Target, the bacterial ribonuclease VapC: MLRAVIDTHALIWYLYGDSRLSLTARNFIEQVAEAGDQLAVSAITLAEMVYLGERERINPQTLERLIAEMASESTLLVEIPLNVAAVLTLKDVPRDIVPELPDRIITATAVSLKLPIITRDRKIQASAISVIW

Starting antibody Fv: VH: QVQLVQSGAEMKKPGASVKVSCKASGYTFTGKFVHWVRQAPGQGLEWMGWISPSSGLTNYAQKFQDWVTMTRDTSINTAYMELRLRSDDTAVYYCARIPLLPPPGNRVDWGQGTLVTVSS VL: DIQMTQSPSFLSASVGDRVTITCRASQGIGKVLAWYQQKPGKAPKLLIYAADRLGRGVPSRFGGSGSGTEFTLTISSLQPEDFATYYCQQSFSDPETFGPGTKVEIK

Predicted structure:
Amino acid sequence: MLRAVIDTHALIWYLYGDSRLSLTARNFIEQVAEAGDQLAVSAITLAEMVYLGERERINPQTLERLIAEMASESTLLVEIPLNVAAVLTLKDVPRDIVPELPDRIITATAVSLKLPIITRDRKIQASAISVIW
Amino acid sequence: QVQLVQSGAEMKKPGASVKVSCKASGYTFTGKFVHWVRQAPGQGLEWMGWISPSSGLTNYAQKFQDWVTMTRDTSINTAYMELRLRSDDTAVYYCARIPLLPPPGNRVDWGQGTLVTVSS
Amino acid sequence: DIQMTQSPSFLSASVGDRVTITCRASQGIGKVLAWYQQKPGKAPKLLIYAADRLGRGVPSRFGGSGSGTEFTLTISSLQPEDFATYYCQQSFSDPETFGPGTKVEIK
């Protein structure tokens, strides 16, 4: 059962045990895992991780391992592709609140799935979209 | 329950090869990496590499790159480590399921170990 | 490659002692560090993951701390079953490397 969409930074911070991930977000992710439930990861997050690996902001092997783990149906993380439904949902995510396209796609994915988003982004937190942080 | 059951002890001469098996049960074999780690007598743990059971992709420690081959057979949920042996390769060889994602949803599970003794 | 060191290499301790073992990474690994316990003739057992989280079924006398390059395993009151060798391991990048181990012996 999908419980939330996780944004790119929150995912990386979770994978690296980084203290910038809030305690609330960490506890929620761990509760989802314990229940055998899942988190949605936008394909745009995976694309951002390619970029971050190329710029040496993260270890590029992290993405390779993540993709291998996501190939199983029983993993914590499930990829959500960018499809027409998500694209049309961009209209419901105002550019003046979420100006960057990757963040807007991730937010639109959460809106389309009717799920909260795990994010530290203050702009998303100020919107009507349900946020876990 | 997750189990990793390894093949039995082997005695070999330098220049021979050994192929250690690791049969998995209690989880979706294709969804988790299998790691191989060895331990020489009285020594510490040494990471050798991993294999993705779904794709067959491998990554070896540089020390083993020319000496080890890791394979799997998904029809019987079994990973294999084959090593071309040198005189200093006497060790216990472990397979392990070590997830990328930190617990609590995933456990670290180790096989019982396979002693490979290399004697001239 | 990320090299891991441990201190001390070995120590003698009595039941009830507080034991502290340190681990250092040659470059930053965030909190992507595990601690393992190994007894003679047995496979390693996970104690701590993500630097400070207890593994499943691990007694609360074990604790971990640290981030970046410096990490600590603490046993608050050593028990007879805790005489073993302890390894740290980073899994931040390949090759995934272990520390050389710390052997805890009965005094």

The site on VapC combines Y14 to G17, a helical face bearing R26, E30 and E34, and the stretch from N59 to L77. Numbering is sequential along each chain. Antibody residues are marked heavy or light, and all others belong to the target. The structures and binding outcomes here are computational estimates, and none has been measured.

What happens with heavy F33->K and light V32->F? Heavy F33 starts against R65 and A68, and light V32 against Y16. The modelled interaction gets weaker, so the starting design remains the running best. The lysine only grazes A68. The phenylalanine reaches L15 as well as Y16, but light K31 loses its backbone hydrogen bond to Y16. Either lost aromatic packing or crowding near Y16 could be responsible.

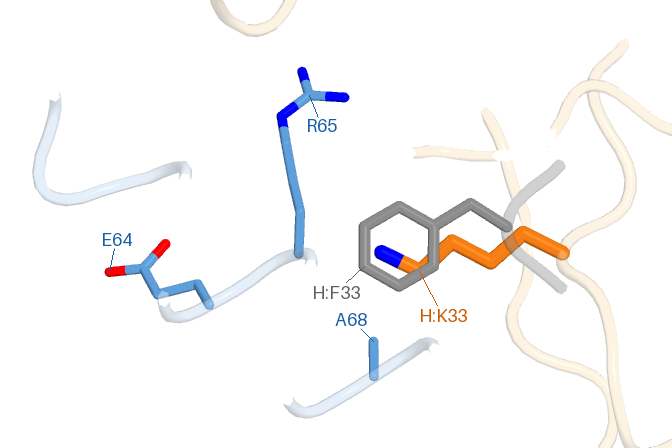
Heavy F33->K, with the old side chain gray, the new one orange, and target E64, R65 and A68 blue. These views use one predicted model apiece and draw its polar contacts as dashes; the text follows the consensus of the predictions, so the two can differ.

How do heavy G31->L and heavy P99->Y fare? The glycine lightly touches A68, E69 and S72, and the proline brushes E69. Predicted affinity falls sharply, and both changes are dropped. The antibody cannot be placed reliably, so there are no new contacts to read. Bulky replacements for glycine and proline may disturb the loops' shapes.

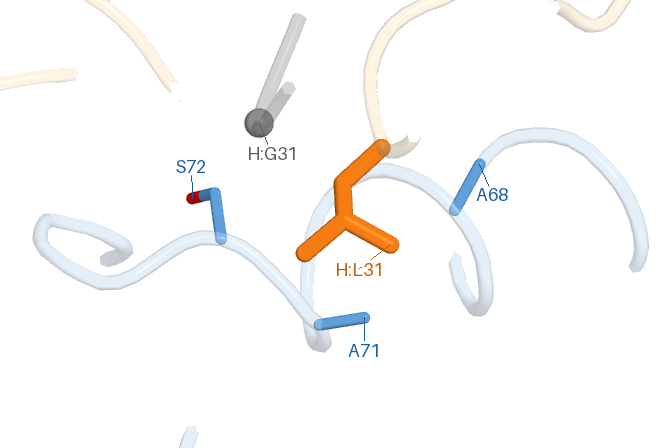
Heavy G31->L beside target A68, A71 and S72.

What about heavy P99->A with heavy P102->K? The first proline brushes E69, while the second rests on Y14. Predicted affinity hardly moves, and neither change is kept. The alanine still skims E69, the lysine only grazes Y14, and light-chain backbone bonds to Q61 and R65 disappear. Neither proline seems essential.

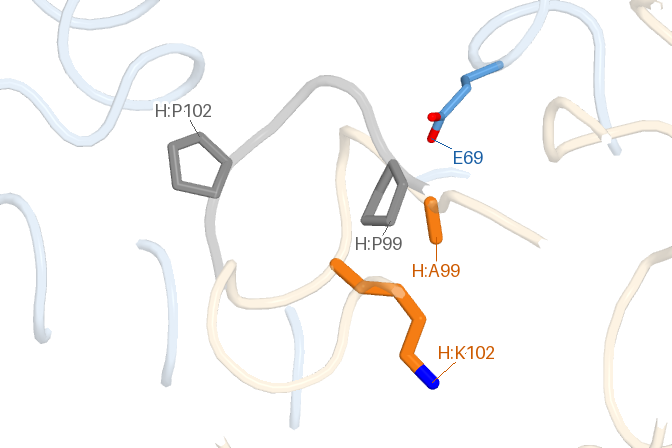
Heavy P99->A and heavy P102->K near target E69, with the old binder laid onto the new pose.

What comes of light S91->T and light F92->A? Light S91 has a backbone hydrogen bond to R65, and light F92 lies against Y16 and N59, with a backbone bond to the latter. The predicted loss is large, and the variant is discarded. No dependable pose emerges. Removing the ring beside Y16 is a plausible cause, though the threonine may contribute.

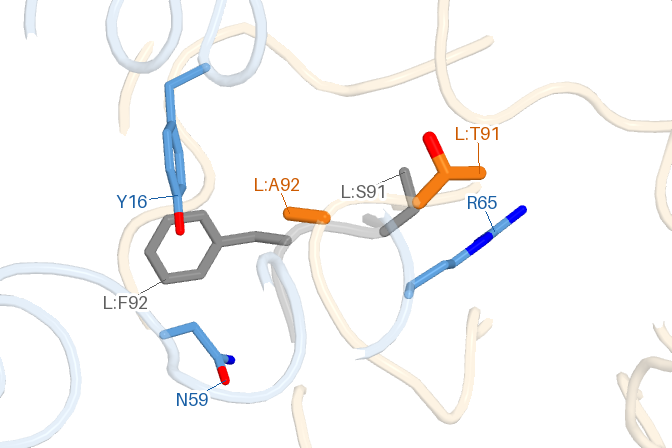
Light S91->T and light F92->A with target Y16, N59 and R65.

Where do light V32->M and light S93->T lead? The valine contacts Y16, and the serine sits loosely by N59, Q61 and R65. The modelled interaction is about as strong as before, so the running best stands. Methionine keeps the Y16 contact and threonine hydrogen-bonds to N59, a bond that may do little more than replace one to water.

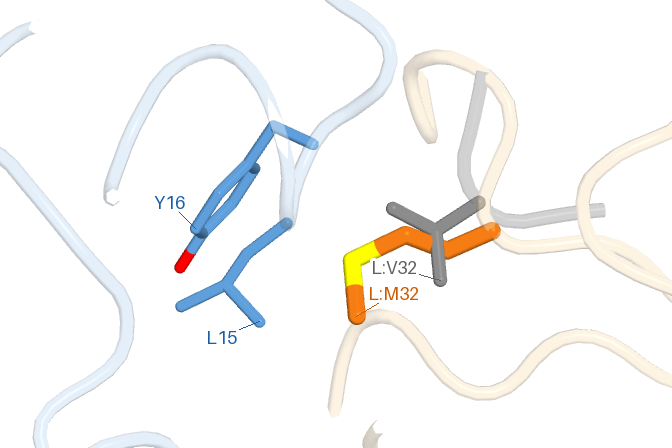
Light V32->M next to target L15 and Y16.

How does the design respond to light K31->L and light S91->P? The lysine lies against G17 and bonds backbone to backbone with Y16, while the serine has its backbone bond to R65. This variant is a poorer predicted binder and is set aside. Those contacts survive and light D52 gains a salt bridge to R26, but light F92 loses its bond to N59. Proline may constrain that loop, or the lysine's charge may be missed.

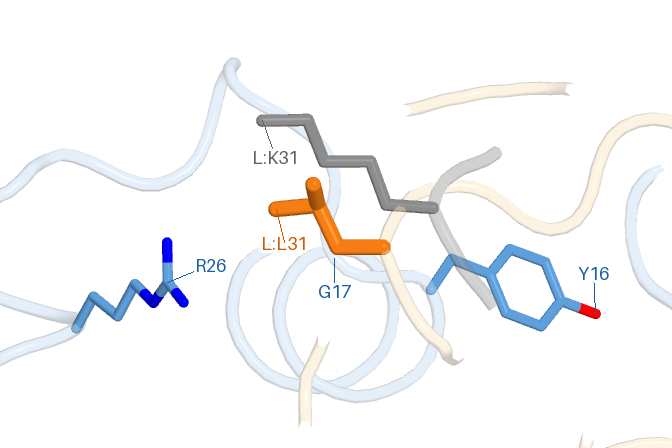
Light K31->L near target Y16, G17 and R26.

What follows from light K31->R and light D94->Y? The lysine meets Y16 and G17. The aspartate forms a salt bridge with R65 and holds Q61 through packing and a backbone bond. Predicted affinity rises, making this the running best. Arginine preserves the lysine's contacts, and tyrosine keeps hold of Q61 while lying against R65. Heavy W50 now meets A68, though heavy L100 loses its backbone bond to E69. A ring along R65 may more than repay the lost salt bridge, but neither change is tested alone.

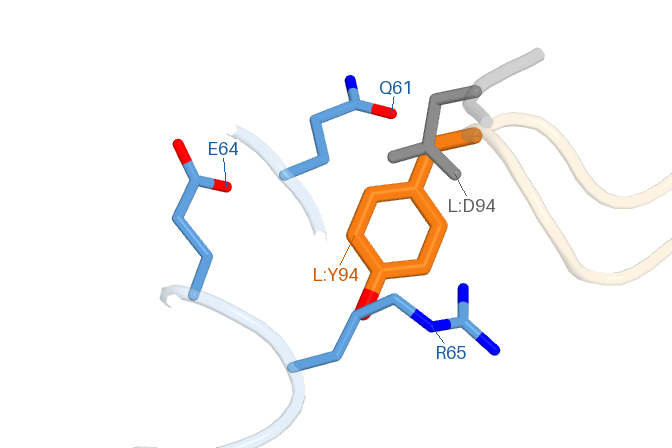
Light D94->Y with target Q61, E64 and R65.

What does heavy P102->I do? In the running best, this proline rests on L15. The predicted effect is neutral, and proline stays. Isoleucine finds no lasting contact, which suggests that packing here contributes little.

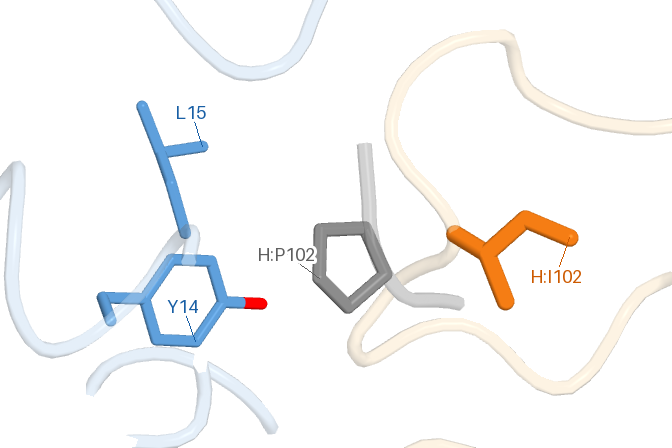
Heavy P102->I beside target Y14 and L15.

And heavy L100->R? The leucine sits against R65 and A68, with a backbone bond to R65. The result is a predicted loss, so leucine is retained. Arginine reaches E69 but puts its positive charge close to R65, and heavy L101 loses touch with L66 and E69. Repulsion and disturbed neighbouring packing are the likely costs.

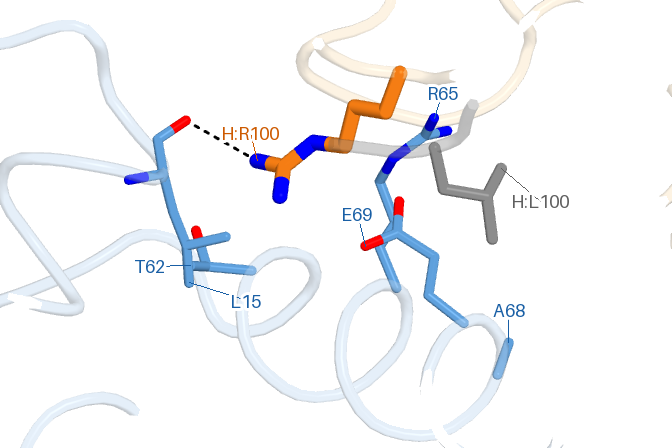
Heavy L100->R among target L15, T62, R65, A68 and E69.

How does heavy P104->L compare? The proline only skims Y14, E30 and A33. Predicted affinity holds level, and the change is not adopted. Leucine settles against Y14, E69 and L77, while heavy P103 meets Y14 and L15. The contacts do not explain why this extra packing brings no gain.

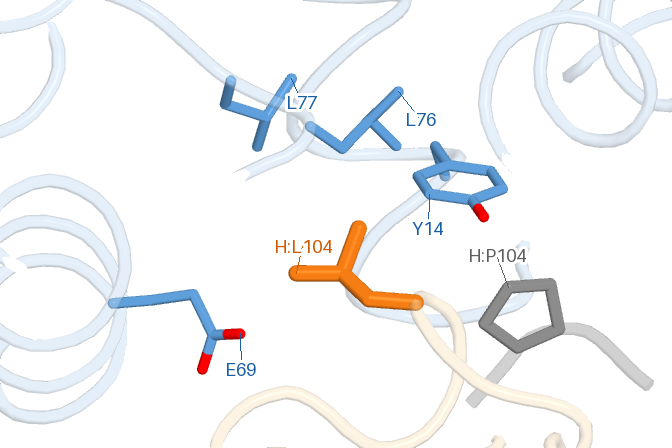
Heavy P104->L near target Y14, E69 and L77, with the old binder laid onto the new pose.

What if heavy S54->I accompanies light Y94->I? The serine brushes A71, S72 and E73, and the tyrosine covers Q61 and R65. The variant is a comparable predicted binder, leaving the running best in place. Light I94 retains packing with Q61, and heavy I54 grazes E64 and A68. The pose shifts, bringing heavy G31 and heavy K32 onto E69, which may offset the contacts lost at R65.

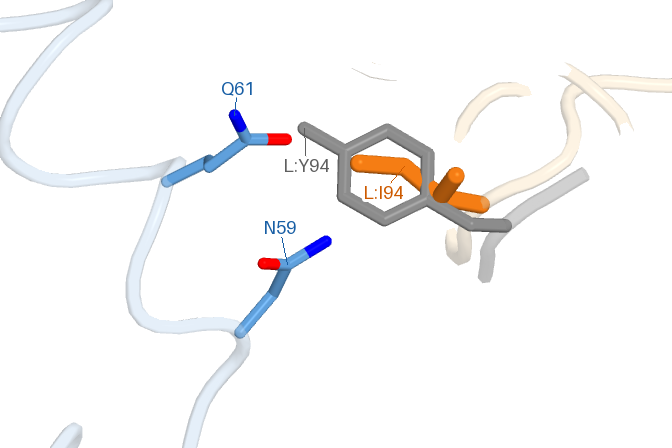
Light Y94->I by target N59 and Q61, with the old binder laid onto the new pose.

What is the effect of heavy K32->R with heavy P103->V? The lysine just reaches S74, and the proline has no stable partner. The modelled interaction weakens, and both changes are dropped. Arginine grazes E73 and valine meets Y14 and A33, but the antibody shifts. Heavy L100 loses its backbone bond to R65 and heavy L101 leaves L66, so peripheral contacts may come at the centre's expense.

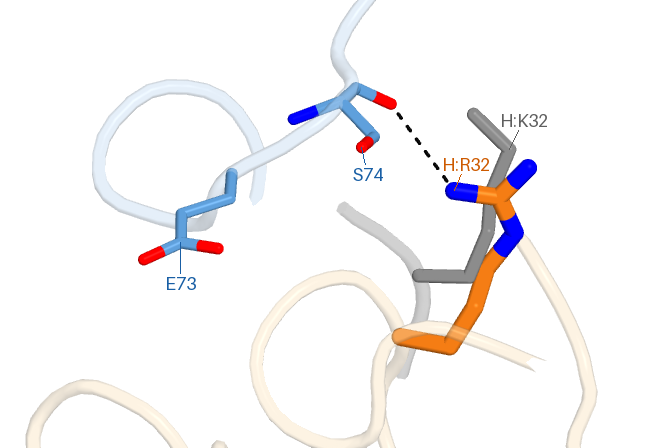
Heavy K32->R near target E73 and S74.

How does light E96->L turn out? The glutamate forms a salt bridge with R65. Predicted affinity falls, so glutamate stays. Leucine makes no steady contact, and backbone bonds gained elsewhere do not make up the difference. Since this change comes alone, it is good evidence that a negative charge facing R65 is useful here.

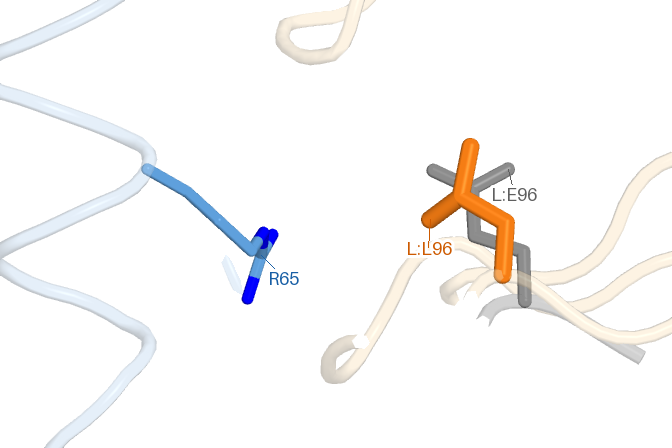
Light E96->L opposite target R65.

What do light G30->Y and light S93->D bring? The glycine scarcely reaches Y16, and the serine lightly touches N59 and Q61. The modelled interaction gets stronger, and this becomes the running best. Tyrosine rests against Y16, aspartate hydrogen-bonds to N59 and Q61, and heavy L100 regains its backbone bond to E69. Aromatic packing, polar bonding or both could account for the gain.

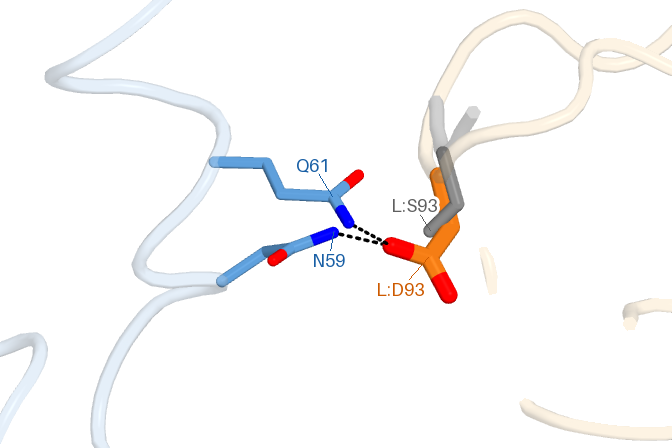
Light S93->D with target N59 and Q61.

What about heavy S54->R and light R31->L? The serine skims A71 and S72, while light R31 lies against G17 and bonds to the backbones of Y16 and G17. The predicted effect is strongly negative, and neither change is kept. Heavy R54 only grazes A71. Leucine loses the G17 hydrogen bond, heavy L101 leaves R65, and light Y49 loses its bond to E30. Leucine at light 31 again accompanies a loss, hinting at a preference for a long basic side chain, though it never appears alone.

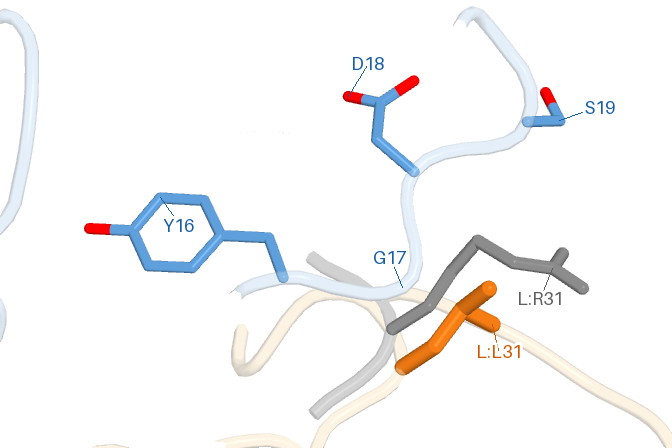
Light R31->L beside target Y16, G17, D18 and S19.

What happens with heavy P53->I? This proline has no consistent contact with the target. The variant is a better predicted binder and becomes the running best. Isoleucine makes no steady contact either, but heavy P102 gains Y14 and heavy P103 gains A33, while hydrogen bonds from heavy T30 and light S91 disappear. The benefit is presumably indirect, perhaps through a change in loop shape.

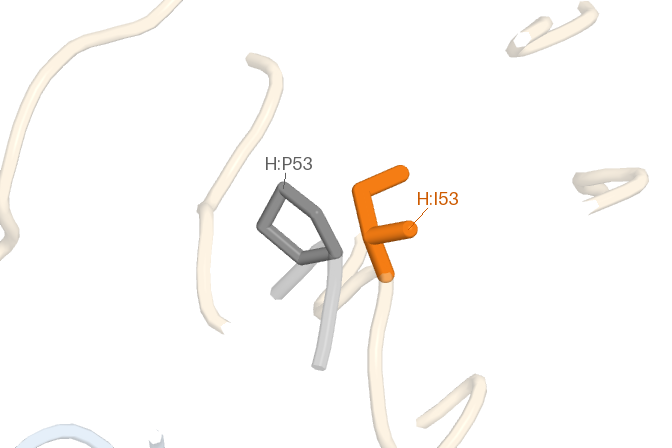
Heavy P53->I, with no target residue close enough to be drawn.

How do light Y49->F and light D93->L fare? The tyrosine hydrogen-bonds to E30, and the aspartate to N59. Predicted affinity is essentially unchanged, so the running best stands. Both bonds vanish, but leucine leans on Q61 and light-chain backbone bonds to Q61 and R65 return, possibly in compensation.

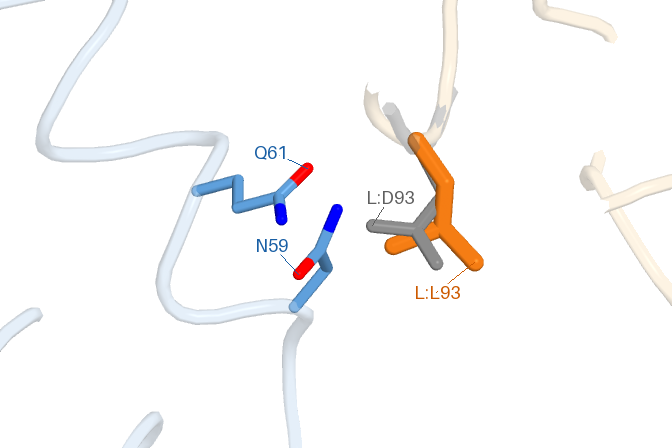
Light D93->L near target N59 and Q61.

The best design overall carries heavy P53->I, light G30->Y, light K31->R, light S93->D and light D94->Y, and is a far better predicted binder than the start.

Its sequence: VH: QVQLVQSGAEMKKPGASVKVSCKASGYTFTGKFVHWVRQAPGQGLEWMGWISISSGLTNYAQKFQDWVTMTRDTSINTAYMELRLRSDDTAVYYCARIPLLPPPGNRVDWGQGTLVTVSS VL: DIQMTQSPSFLSASVGDRVTITCRASQGIYRVLAWYQQKPGKAPKLLIYAADRLGRGVPSRFGGSGSGTEFTLTISSLQPEDFATYYCQQSFDYPETFGPGTKVEIK

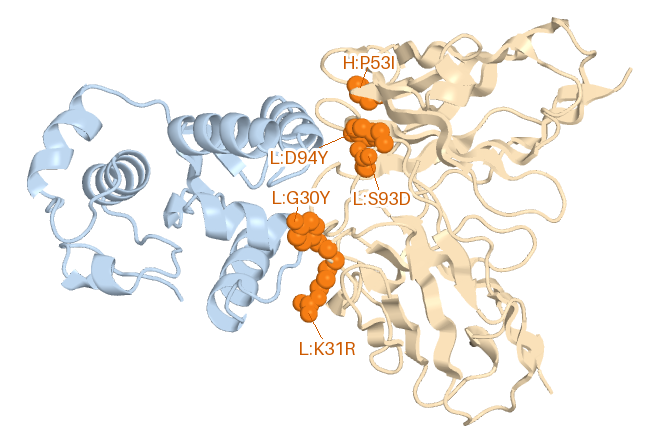
The whole final complex, with the target pale blue, the binder pale orange and side chains that differ from the start as orange spheres.

What, then, does VapC want from a binder? Around R65, the predictions favor an acid at light 96 and hydrophobic packing from heavy L100 and heavy L101, with heavy F33 covering nearby A68 and E69. Light 94 need not be acidic, since tyrosine or isoleucine can serve beside Q61. Around Y16, they favor aromatic rings at light 30 and light 92, valine or methionine at light 32, and a long basic residue at light 31, although that evidence comes from paired changes. Away from direct contact, they prefer isoleucine to proline at heavy 53.

Heavy 102, heavy 104 and light 93 tolerate the replacements tried. The predictions argue against a positive charge at heavy 100 and against removing the light E96 salt bridge. More tentatively, they disfavor losing the rings at heavy 33 or light 92, replacing light S91, or adding bulk at heavy 31 and heavy 99 together.